# Reshaping a nanobody against fatty acid binding protein 5

The surface this nanobody covers on fatty acid binding protein 5 is a methionine-rich helical patch, bordered by loops and a short stretch of strand. It offers flexible nonpolar side chains, exposed backbone and a few charges.

Target sequence: MANADAFLGKWSLISSEGFEDYMKELGVGMAMRKMGNMAKPDVIITKNDDTFTVKTESTFKTSAFSFKLNEKFDENTIDGRKTQTLITLDDNNVLTQVQQWDGKETTITRKIEDGKLIVECVLNGVKCTRVYQKV

Starting nanobody: QWQLVESGGGLVQAGGSLRLSCTASGRTFSYDIDGWYRQTAGNEREWVAFIYKKNITAYADSVKGRFTISRDNAKNTVYLQMNSLKPEDTAVYYCARHRFTKSFFNYYEYWGQGTPVTVSS

Computed backbone of the complex, before any changes:
């Protein structure tokens, strides 16, 4: 039985691979890619009733979004896109976030392995993996 | 209307130092980040350093520990102190200012004209 409570808490970035290339695929300009790649954000995931909130805090920018599982919502992404987004939880306890905009799609998966939050982003075959440790 | 003007470039021996300045003239508009970039002939412009607010700085790996970016708000001037210069630092150096808008895709860039730096072996 899937249980999203494992994702709740404050998570600090400990490793990142492919993020600059992922941002380039998103169309993020060079200056902002360099800034974004140097950020070491905290991610705070909370839940109130059936509504989740994912807050990202860094030196440069704080953003947040809230959602209910299996319900599409409009998301203003940290990089400035307006997407139609759906977040689902599978039987392997993997959260999958699909963002759609302008005929494009990116998929962000989140899972817990060995007590760490593993975030994988994919756009047009370009992959990014970011790993967080619980604070 | 305002412009960015770089100065302080020139010829220097390897191991030497130069201090580049970038001054905004005319009316001041708000912006978020000062940056330095450099370009050699036939190559894309590469990022060197940023300063955000007064003290939040970042550097390209190739210059870390040798270059220091700083800002004097009273003079509306950003500096790049370049120490332990190497022949591979030879380039035209450009300053830039970046202003965020609603998103990363909608930002303004303002560029200077460039100041050449030559580091002799």
């Amino acid at each position: 039985m899937a249980n999203a409570d494992a994702f709740l808490g404050k998570w600090s970035l400990i490793s990142s691979e492919g993020f600059e290339d992922y941002m380039k695929e998103l169309g993020v300009g060079m200056a902002m890619r360099k800034m974004g790649n140097m950020a070491k954000p905290d991610v705070i995931i909370t839940k109130n009733d059936d509504t989740f909130t994912v807050k990202t805090e860094s030196t440069f920018k704080t953003s947040a979004f809230s959602f209910k599982l299996n319900e599409k919502f409009d998301e203003n992404t940290i990089d400035g896109r307006k997407t139609q987004t759906l977040i689902t939880l599978d039987d392997n306890n993997v959260l999958t976030q699909v963002q759609q905009w302008d005929g494009k799609e990116t998929t962000i998966t989140r899972k817990i392995e060995d007590g760490k939050l593993i975030v994988e982003c994919v756009l047009n075959g370009v992959k990014c993996t970011r790993v967080y440790q619980k604070v | 209307q305002w412009q960015l003007v770089e100065s302080g470039g020139g010829l220097v021996q390897a191991g030497g130092s130069l201090r580049l300045s970038c001054t905004a003239s005319g009316r001041t508009f708000s912006y978020d980040i000062d940056g330095w970039y450099r370009q050699t002939a036939g190559n894309e412009r590469e990022w060197v350093a940023f300063i955000y607010k007064k003290n939040i700085t970042a550097y390209a790996d190739s210059v870390k520990g040798r270059f220091t970016i700083s800002r004097d708000n009273a003079k509306n001037t950003v500096y790049l102190q370049m120490n332990s210069l190497k022949p591979e630092d030879t380039a035209v150096y450009y300053c830039a200012r970046h202003r965020f808008t609603k998103s990363f895709f909608n930002y303004y860039e303002y560029w200077g004209q460039g100041t050449p730096v030559t580091v002799s072996s």

Every structure and outcome here is a prediction model's estimate, presumably reasonable but never measured. Residues are numbered sequentially along each chain, without an antibody numbering scheme.

At the start, binder I33 in the first binding loop, CDR1, rests against target M35. In CDR2, F50 covers target A31, K34 and M35, Y52 and I56 meet target F60, and A58 meets target M38. The CDR3 rings F100, F104, F105 and Y107 gather around target V28 and M32, while framework Y37 and W47 touch target M30 and K34, respectively. Each mutant is made from the running best and compared with it.

## T28->L + F100->Y + F105->L

What happens when one CDR3 ring gains a hydroxyl, another becomes leucine, and CDR1 also takes a leucine? Binding is predicted to strengthen greatly, and this mutant becomes the running best.

F100 lay against target M32 and M35, whereas Y100 contacts target G29 and M32 and hydrogen-bonds to their backbone. L105 keeps the old contact with target V28 and adds G27 and R81. Binder position 28 has no lasting contact either way. The CDR3 mutations are the likelier contributors, but the pose shifts too, and no mutation is tested alone.

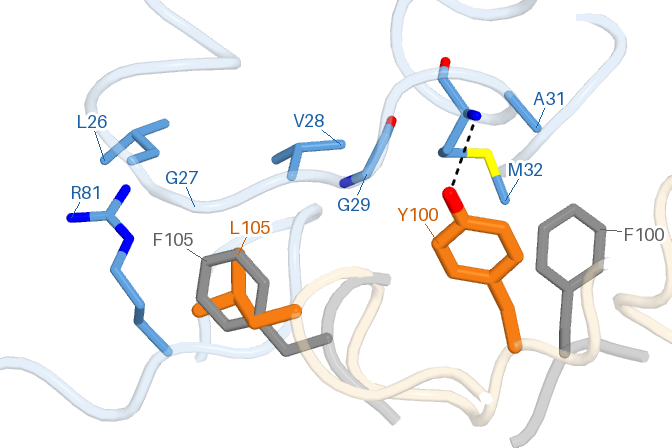
F105->L and F100->Y near target G27, V28, G29, M32 and R81, with old side chains gray, new ones orange and target residues blue. These views use one predicted model apiece and draw its polar contacts as dashes; the text goes by what most predictions agree on, which may be fewer bonds.

## K54->R + Y107->E

How does arginine in CDR2 fare alongside glutamate in CDR3? The mutant ranks worse and is set aside.

Neither residue at binder position 54 steadily touches the target. E107 keeps the tyrosine's contact with target G29 and adds a hydrogen bond to the M30 backbone. However, binder I33 loses target M35, and binder F50 loses target M30. The new bond may not repay that lost nonpolar contact.

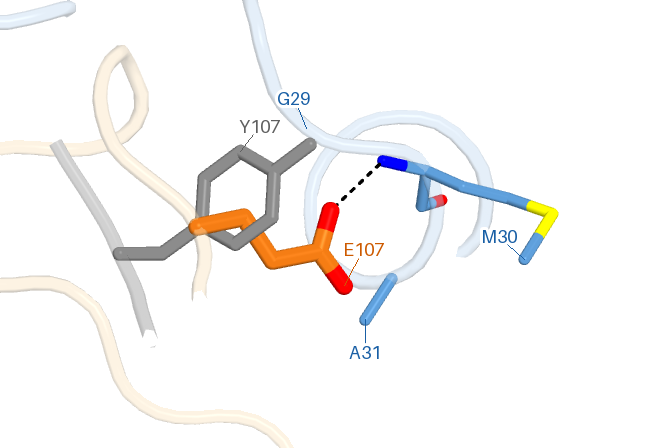
Y107->E beside target G29, M30 and A31.

## F50->I + S103->R

Suppose isoleucine replaces the ring at 50, with arginine at 103: what follows? By the model, this mutant is less likely to bind, so the running best stands.

F50 covers target M30, A31 and K34, while I50 meets K34 and M35 instead. S103 rests on target G80, but the much longer arginine only grazes G80 and N76. Binder F104 also loses its backbone hydrogen bond with target D79. Either mutation could be responsible.

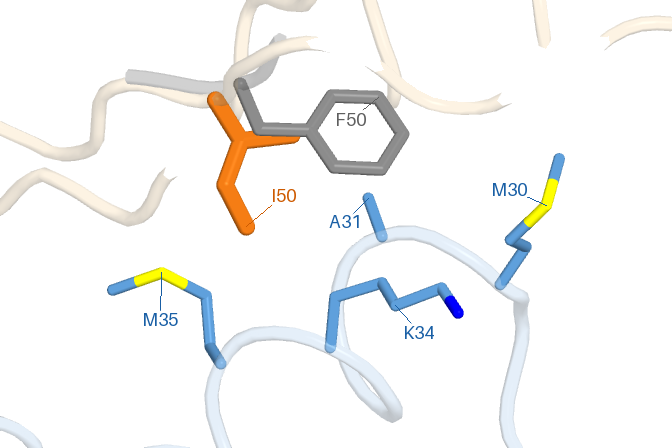
F50->I against target M30, A31, K34 and M35.

## Y52->N + A58->V

What comes of shrinking one CDR2 side chain and enlarging another? The pair is predicted to improve binding and is carried forward.

N52 keeps the tyrosine's contact with target M35 but gives up F60. Where A58 only brushed target M35 and M38, V58 sits against both, and against K34. Valine's extra methyl groups plausibly fill space among these long side chains, although the asparagine may share the credit.

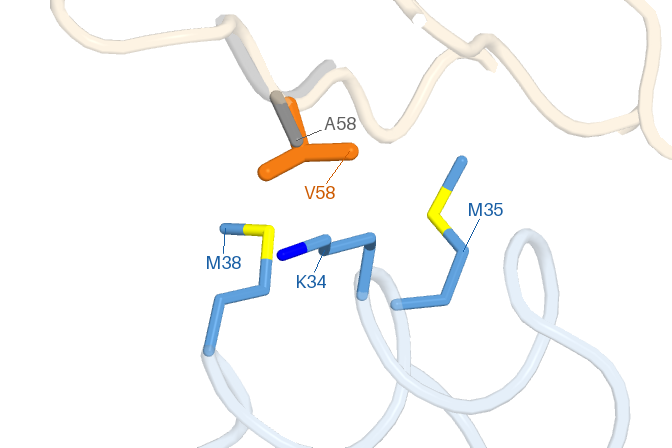
A58->V beside target K34, M35 and M38.

## S103->I + F104->Y + L105->V

How does CDR3 take to isoleucine, tyrosine and valine in a row? Predicted binding weakens sharply, and none is kept.

I103 touches target G80 as serine did. Y104 retains target M32 and D79 but loses K61. Where L105 spanned target G27, V28 and R81, V105 reaches only G27. Valine may simply be too short, though its effect cannot be separated from its neighbours'.

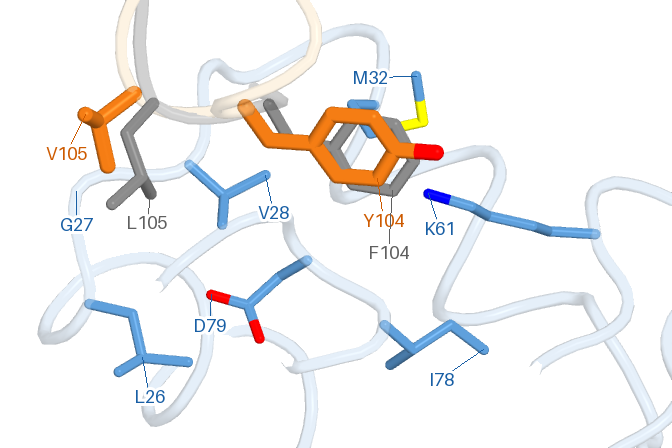
F104->Y and L105->V near target G27, V28, M32, K61 and D79.

## I56->T + Y107->E + E109->P

What if glutamate at 107 comes with threonine at 56 and proline at 109? The mutant ranks about the same, leaving the running best in place.

E107 still meets target G29 and adds hydrogen bonds to the backbone of M30 and A31. Such backbone near the start of a helix often suits a carboxylate, yet no net gain appears. Binder position 56 only skims the target before and after, and 109 makes no regular contact.

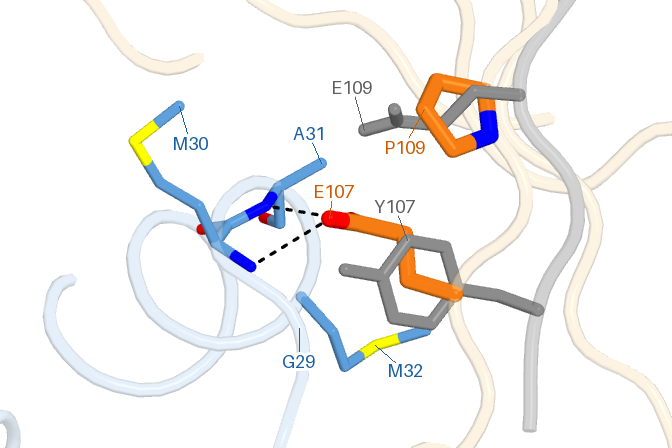
Y107->E and E109->P with target G29, M30, A31 and M32.

## F50->Y + Y100->E + L105->I

Where do a hydroxyl at 50, an acid at 100 and a leucine isomer at 105 lead? They are predicted to impair binding and are dropped.

The pose shifts, and the ring at 50 leaves target M30, A31 and K34 for M35 and F60. E100 loses the tyrosine's hold on target M32, and I105 loses the leucine's on target G27, V28 and R81. Binder E44 also approaches target E20, a potentially repulsive pairing.

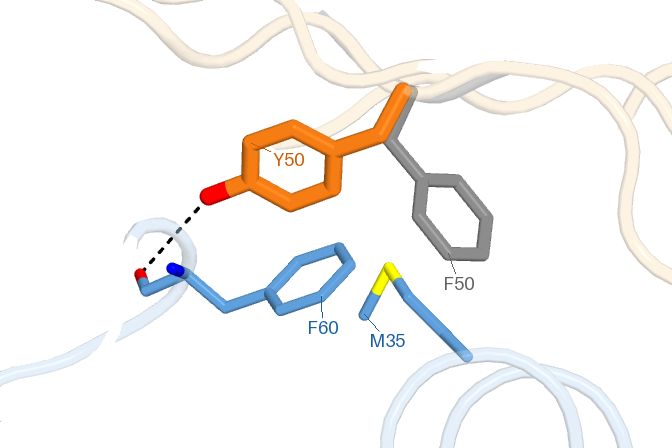
F50->Y near target M35 and F60, with the old binder laid onto the new pose.

## Y100->M + F104->Y

And methionine at 100 with tyrosine at 104? This combination ranks worse and goes no further.

M100 still lies against target M32 but lacks tyrosine's hydrogen bond to its backbone. Y104 keeps the phenylalanine's contacts with target M32, K61 and D79, yet the backbone bond to D79 disappears. Since the same residues still touch, the missing hydrogen bonds are a reasonable suspect.

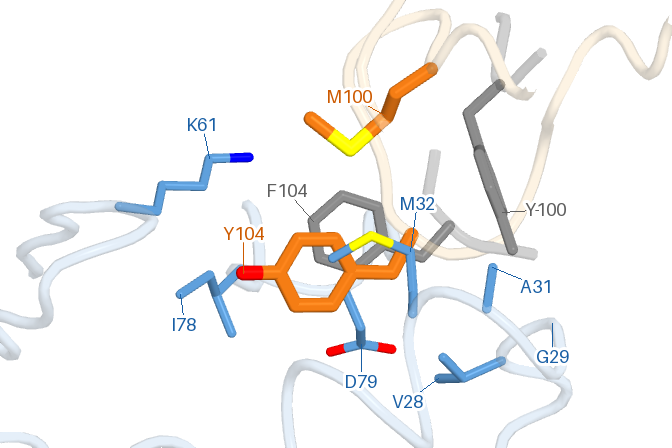
F104->Y and Y100->M around target M32, K61 and D79.

## T101->G + F104->L

Does it matter if 101 becomes glycine and 104 becomes leucine? Predicted binding is essentially unchanged, and the running best stays.

Binder position 101 has no stable contact in either form. L104 gives up target K61 but preserves M32, D79 and the backbone bond to D79, suggesting that an aromatic ring is dispensable here.

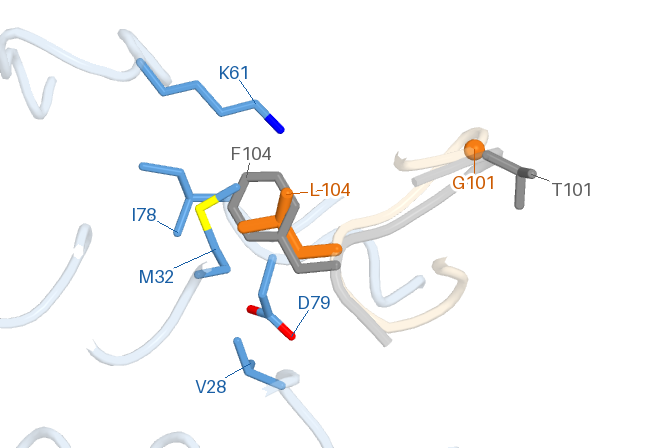
F104->L and T101->G with target M32, K61 and D79.

## Y31->D + F104->L + Y107->E

What happens when L104 and E107 return with an aspartate in CDR1? The model makes this mutant more likely to bind, and it becomes the running best.

Binder Y31 had no steady partner, but D31 forms a salt bridge with target K61. L104 again releases that lysine while keeping target M32 and D79. E107 only grazes target G29 and A31, where tyrosine rested on G29. Both L104 and E107 have appeared without a gain, which makes the salt bridge an attractive but unproven explanation.

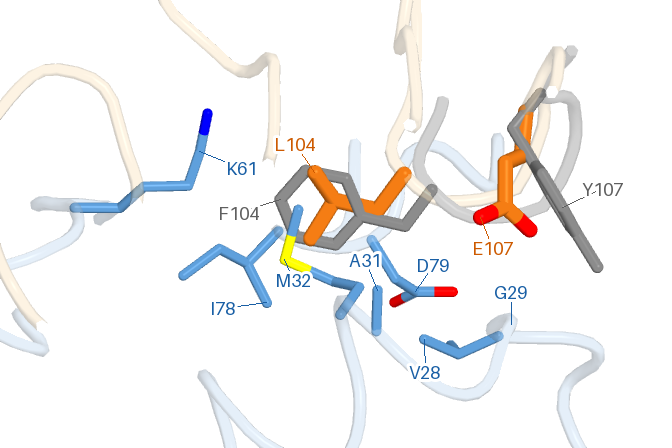
F104->L and Y107->E near target G29, A31, M32, K61 and D79.

## I33->W + I56->F + V58->Y

How do three aromatic rings compare with three branched side chains? The mutant ranks far worse and is discarded.

In the running best, I33 touches target A31, M32 and M35, I56 touches target T59 and F60, and V58 touches target K34, M35 and M38. The model cannot place the mutant reliably, so there are no new contacts to read. Crowding of an already close fit is one possible cause.

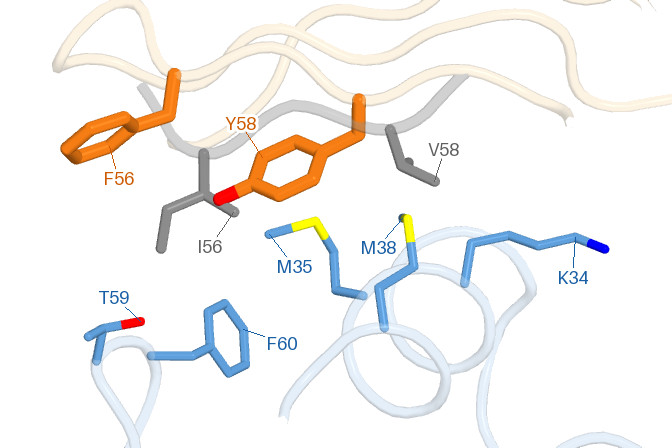
V58->Y and I56->F with target K34, M35, M38, T59 and F60.

## T57->L + L105->I

What about leucine at 57 with isoleucine at 105? Together they are predicted to weaken binding, and neither is retained.

T57 brushed target M35 and M38, while L57 brushes only M38. I105 meets target G27 and V28 just as leucine did. These small differences do not explain the result.

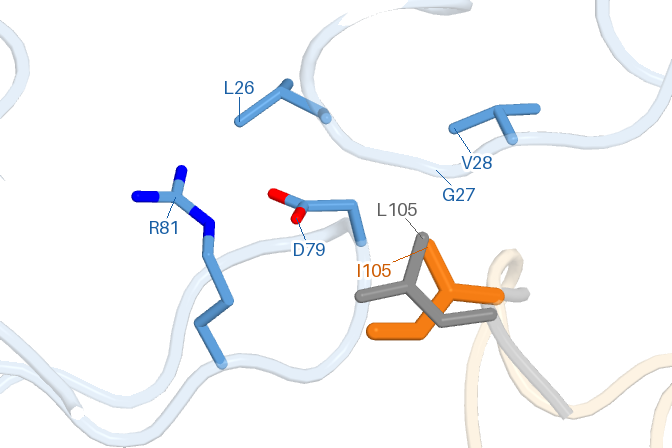
L105->I near target L26, G27, V28, D79 and R81.

## D31->N + F50->D + L105->Y

What follows from neutralizing 31, charging 50 and placing tyrosine at 105? The mutant is much less likely to bind, by the model, and is set aside.

Y105 keeps target G27 and V28 and adds L26, D79 and R81, hydrogen-bonding to the last two. But N31 loses the salt bridge to target K61, and D50 only skims the helix where phenylalanine covered target A31 and K34. A carboxylate is costly to strip of water, which may outweigh anything the tyrosine adds.

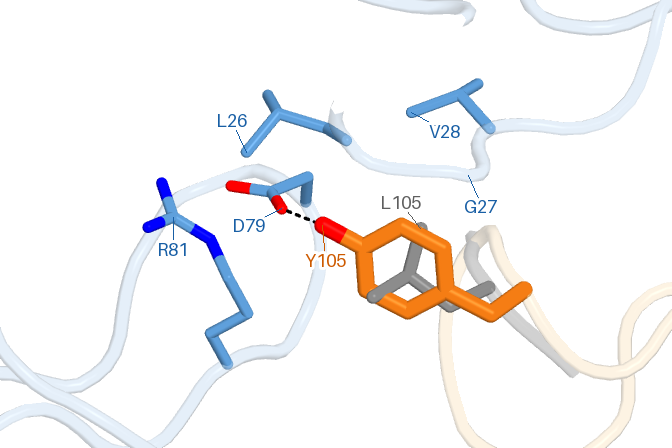
L105->Y among target L26, G27, V28, D79 and R81.

## F50->Y + I51->V + L104->I

How much can three chemically conservative mutations change? They are predicted to impair binding severely, so the running best remains.

The nanobody adopts a different pose. Y50 again lands on target M35 and F60, away from A31 and K34. V51 loses a faint touch on target M35, and I104 loses target M32 and D79, backbone bond included. Both mutants containing Y50 move, hinting that its hydroxyl fits the original site poorly.

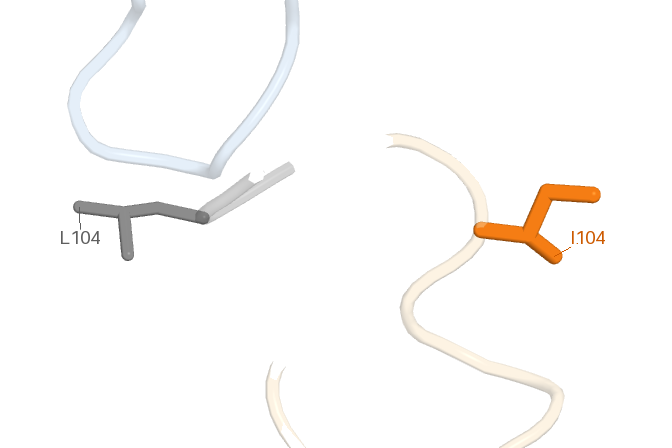
L104->I with the old binder laid onto the new pose and no target residue near enough to draw.

## S30->D + D31->L

What if the aspartate moves back one place and leucine takes position 31? The ranking hardly moves, and the mutant is not adopted.

Binder D30, like serine, finds no steady partner. L31 trades the salt bridge for glancing contact with target M32 and K61. The bridge therefore seems optional, at least in this combination, which tempers the earlier explanation.

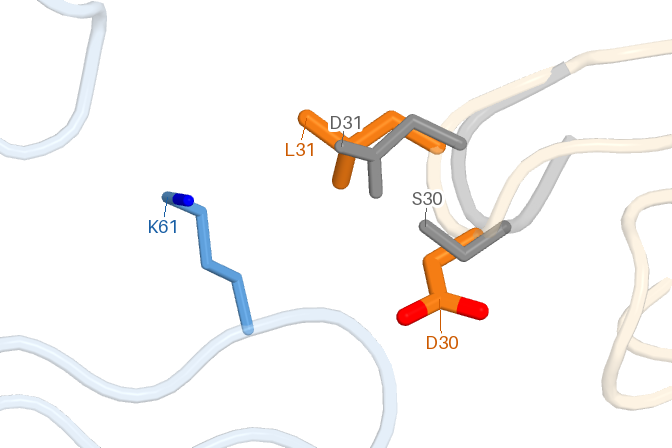
D31->L and S30->D with target K61.

## F50->M + I51->V + L105->F

How does the design respond to methionine at 50, valine at 51 and the original phenylalanine at 105? Binding is predicted to weaken greatly, and all three are dropped.

M50 keeps target A31 and K34 and adds M30, while F105 extends beyond target G27 and V28 to L26, D79 and R81. V51 grazes target M35 as isoleucine did. Meanwhile, binder D31 loses its salt bridge and binder W47 loses target M30. Those losses do not clearly explain so large a fall, but more contacts evidently need not mean a better design.

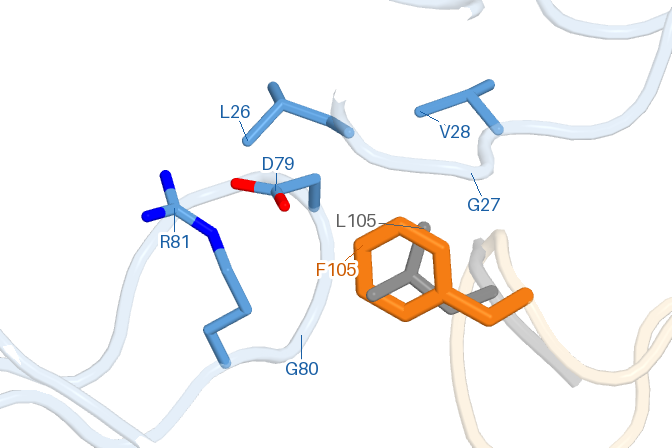
L105->F among target L26, G27, V28, D79, G80 and R81.

## D31->I + K54->R + L104->F

What do isoleucine at 31, arginine at 54 and a restored ring at 104 bring? The mutant ranks worse and is not kept.

I31 loses the bridge to target K61 and finds no replacement. R54 hydrogen-bonds to the backbone of target T59, as K54 does in the running best. F104 keeps target M32 and D79 and adds I78, but loses the backbone bond to D79. The lost polar interactions may contribute, as may binder Y37's separation from target M30.

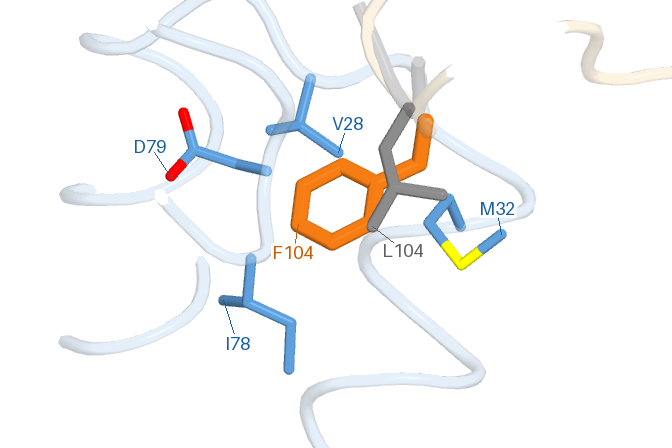
L104->F near target V28, M32, I78 and D79.

## The resulting design

The overall best carries T28->L + Y31->D + Y52->N + A58->V + F100->Y + F104->L + F105->L + Y107->E. It ranks far better than the start, and its interface is predicted with confidence.

Final nanobody: QWQLVESGGGLVQAGGSLRLSCTASGRLFSDDIDGWYRQTAGNEREWVAFINKKNITVYADSVKGRFTISRDNAKNTVYLQMNSLKPEDTAVYYCARHRYTKSLLNEYEYWGQGTPVTVSS

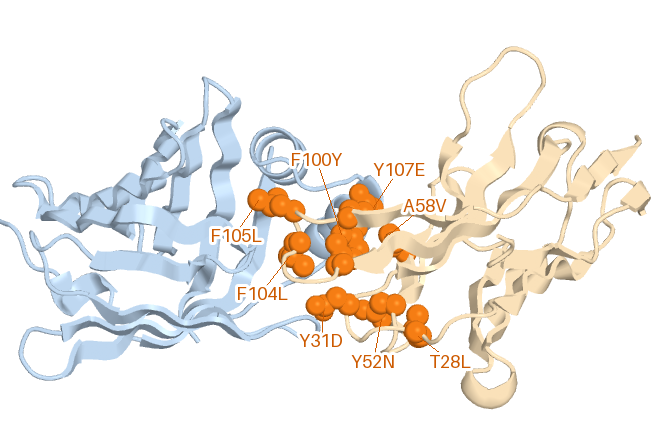
The whole final complex, with the target pale blue, the binder pale orange and side chains that differ from the start as orange spheres.

## What does this target want from a binder?

The predictions favor a close nonpolar fit over the target helix from M30 to M38, supplied by binder I33, F50 and V58 with framework Y37 and W47. Phenylalanine looks safest at 50, since every mutant replacing it ranks lower, though always alongside other mutations.

In CDR3, they favor tyrosine at 100 against target M32, and leucine at 105 against target G27 and V28. Binder position 104 accepts leucine or phenylalanine, preferably with its backbone hydrogen-bonded to target D79. At the edge, binder D31 can pair with target K61, although that bridge appears replaceable, and binder E107 shows no consistent benefit.

The predictions argue against loading binder positions 33, 56 and 58 with rings together, against a charge or hydroxyl at 50, and against valine, isoleucine or a ring at 105. They favor keeping the established fit intact over collecting extra contacts.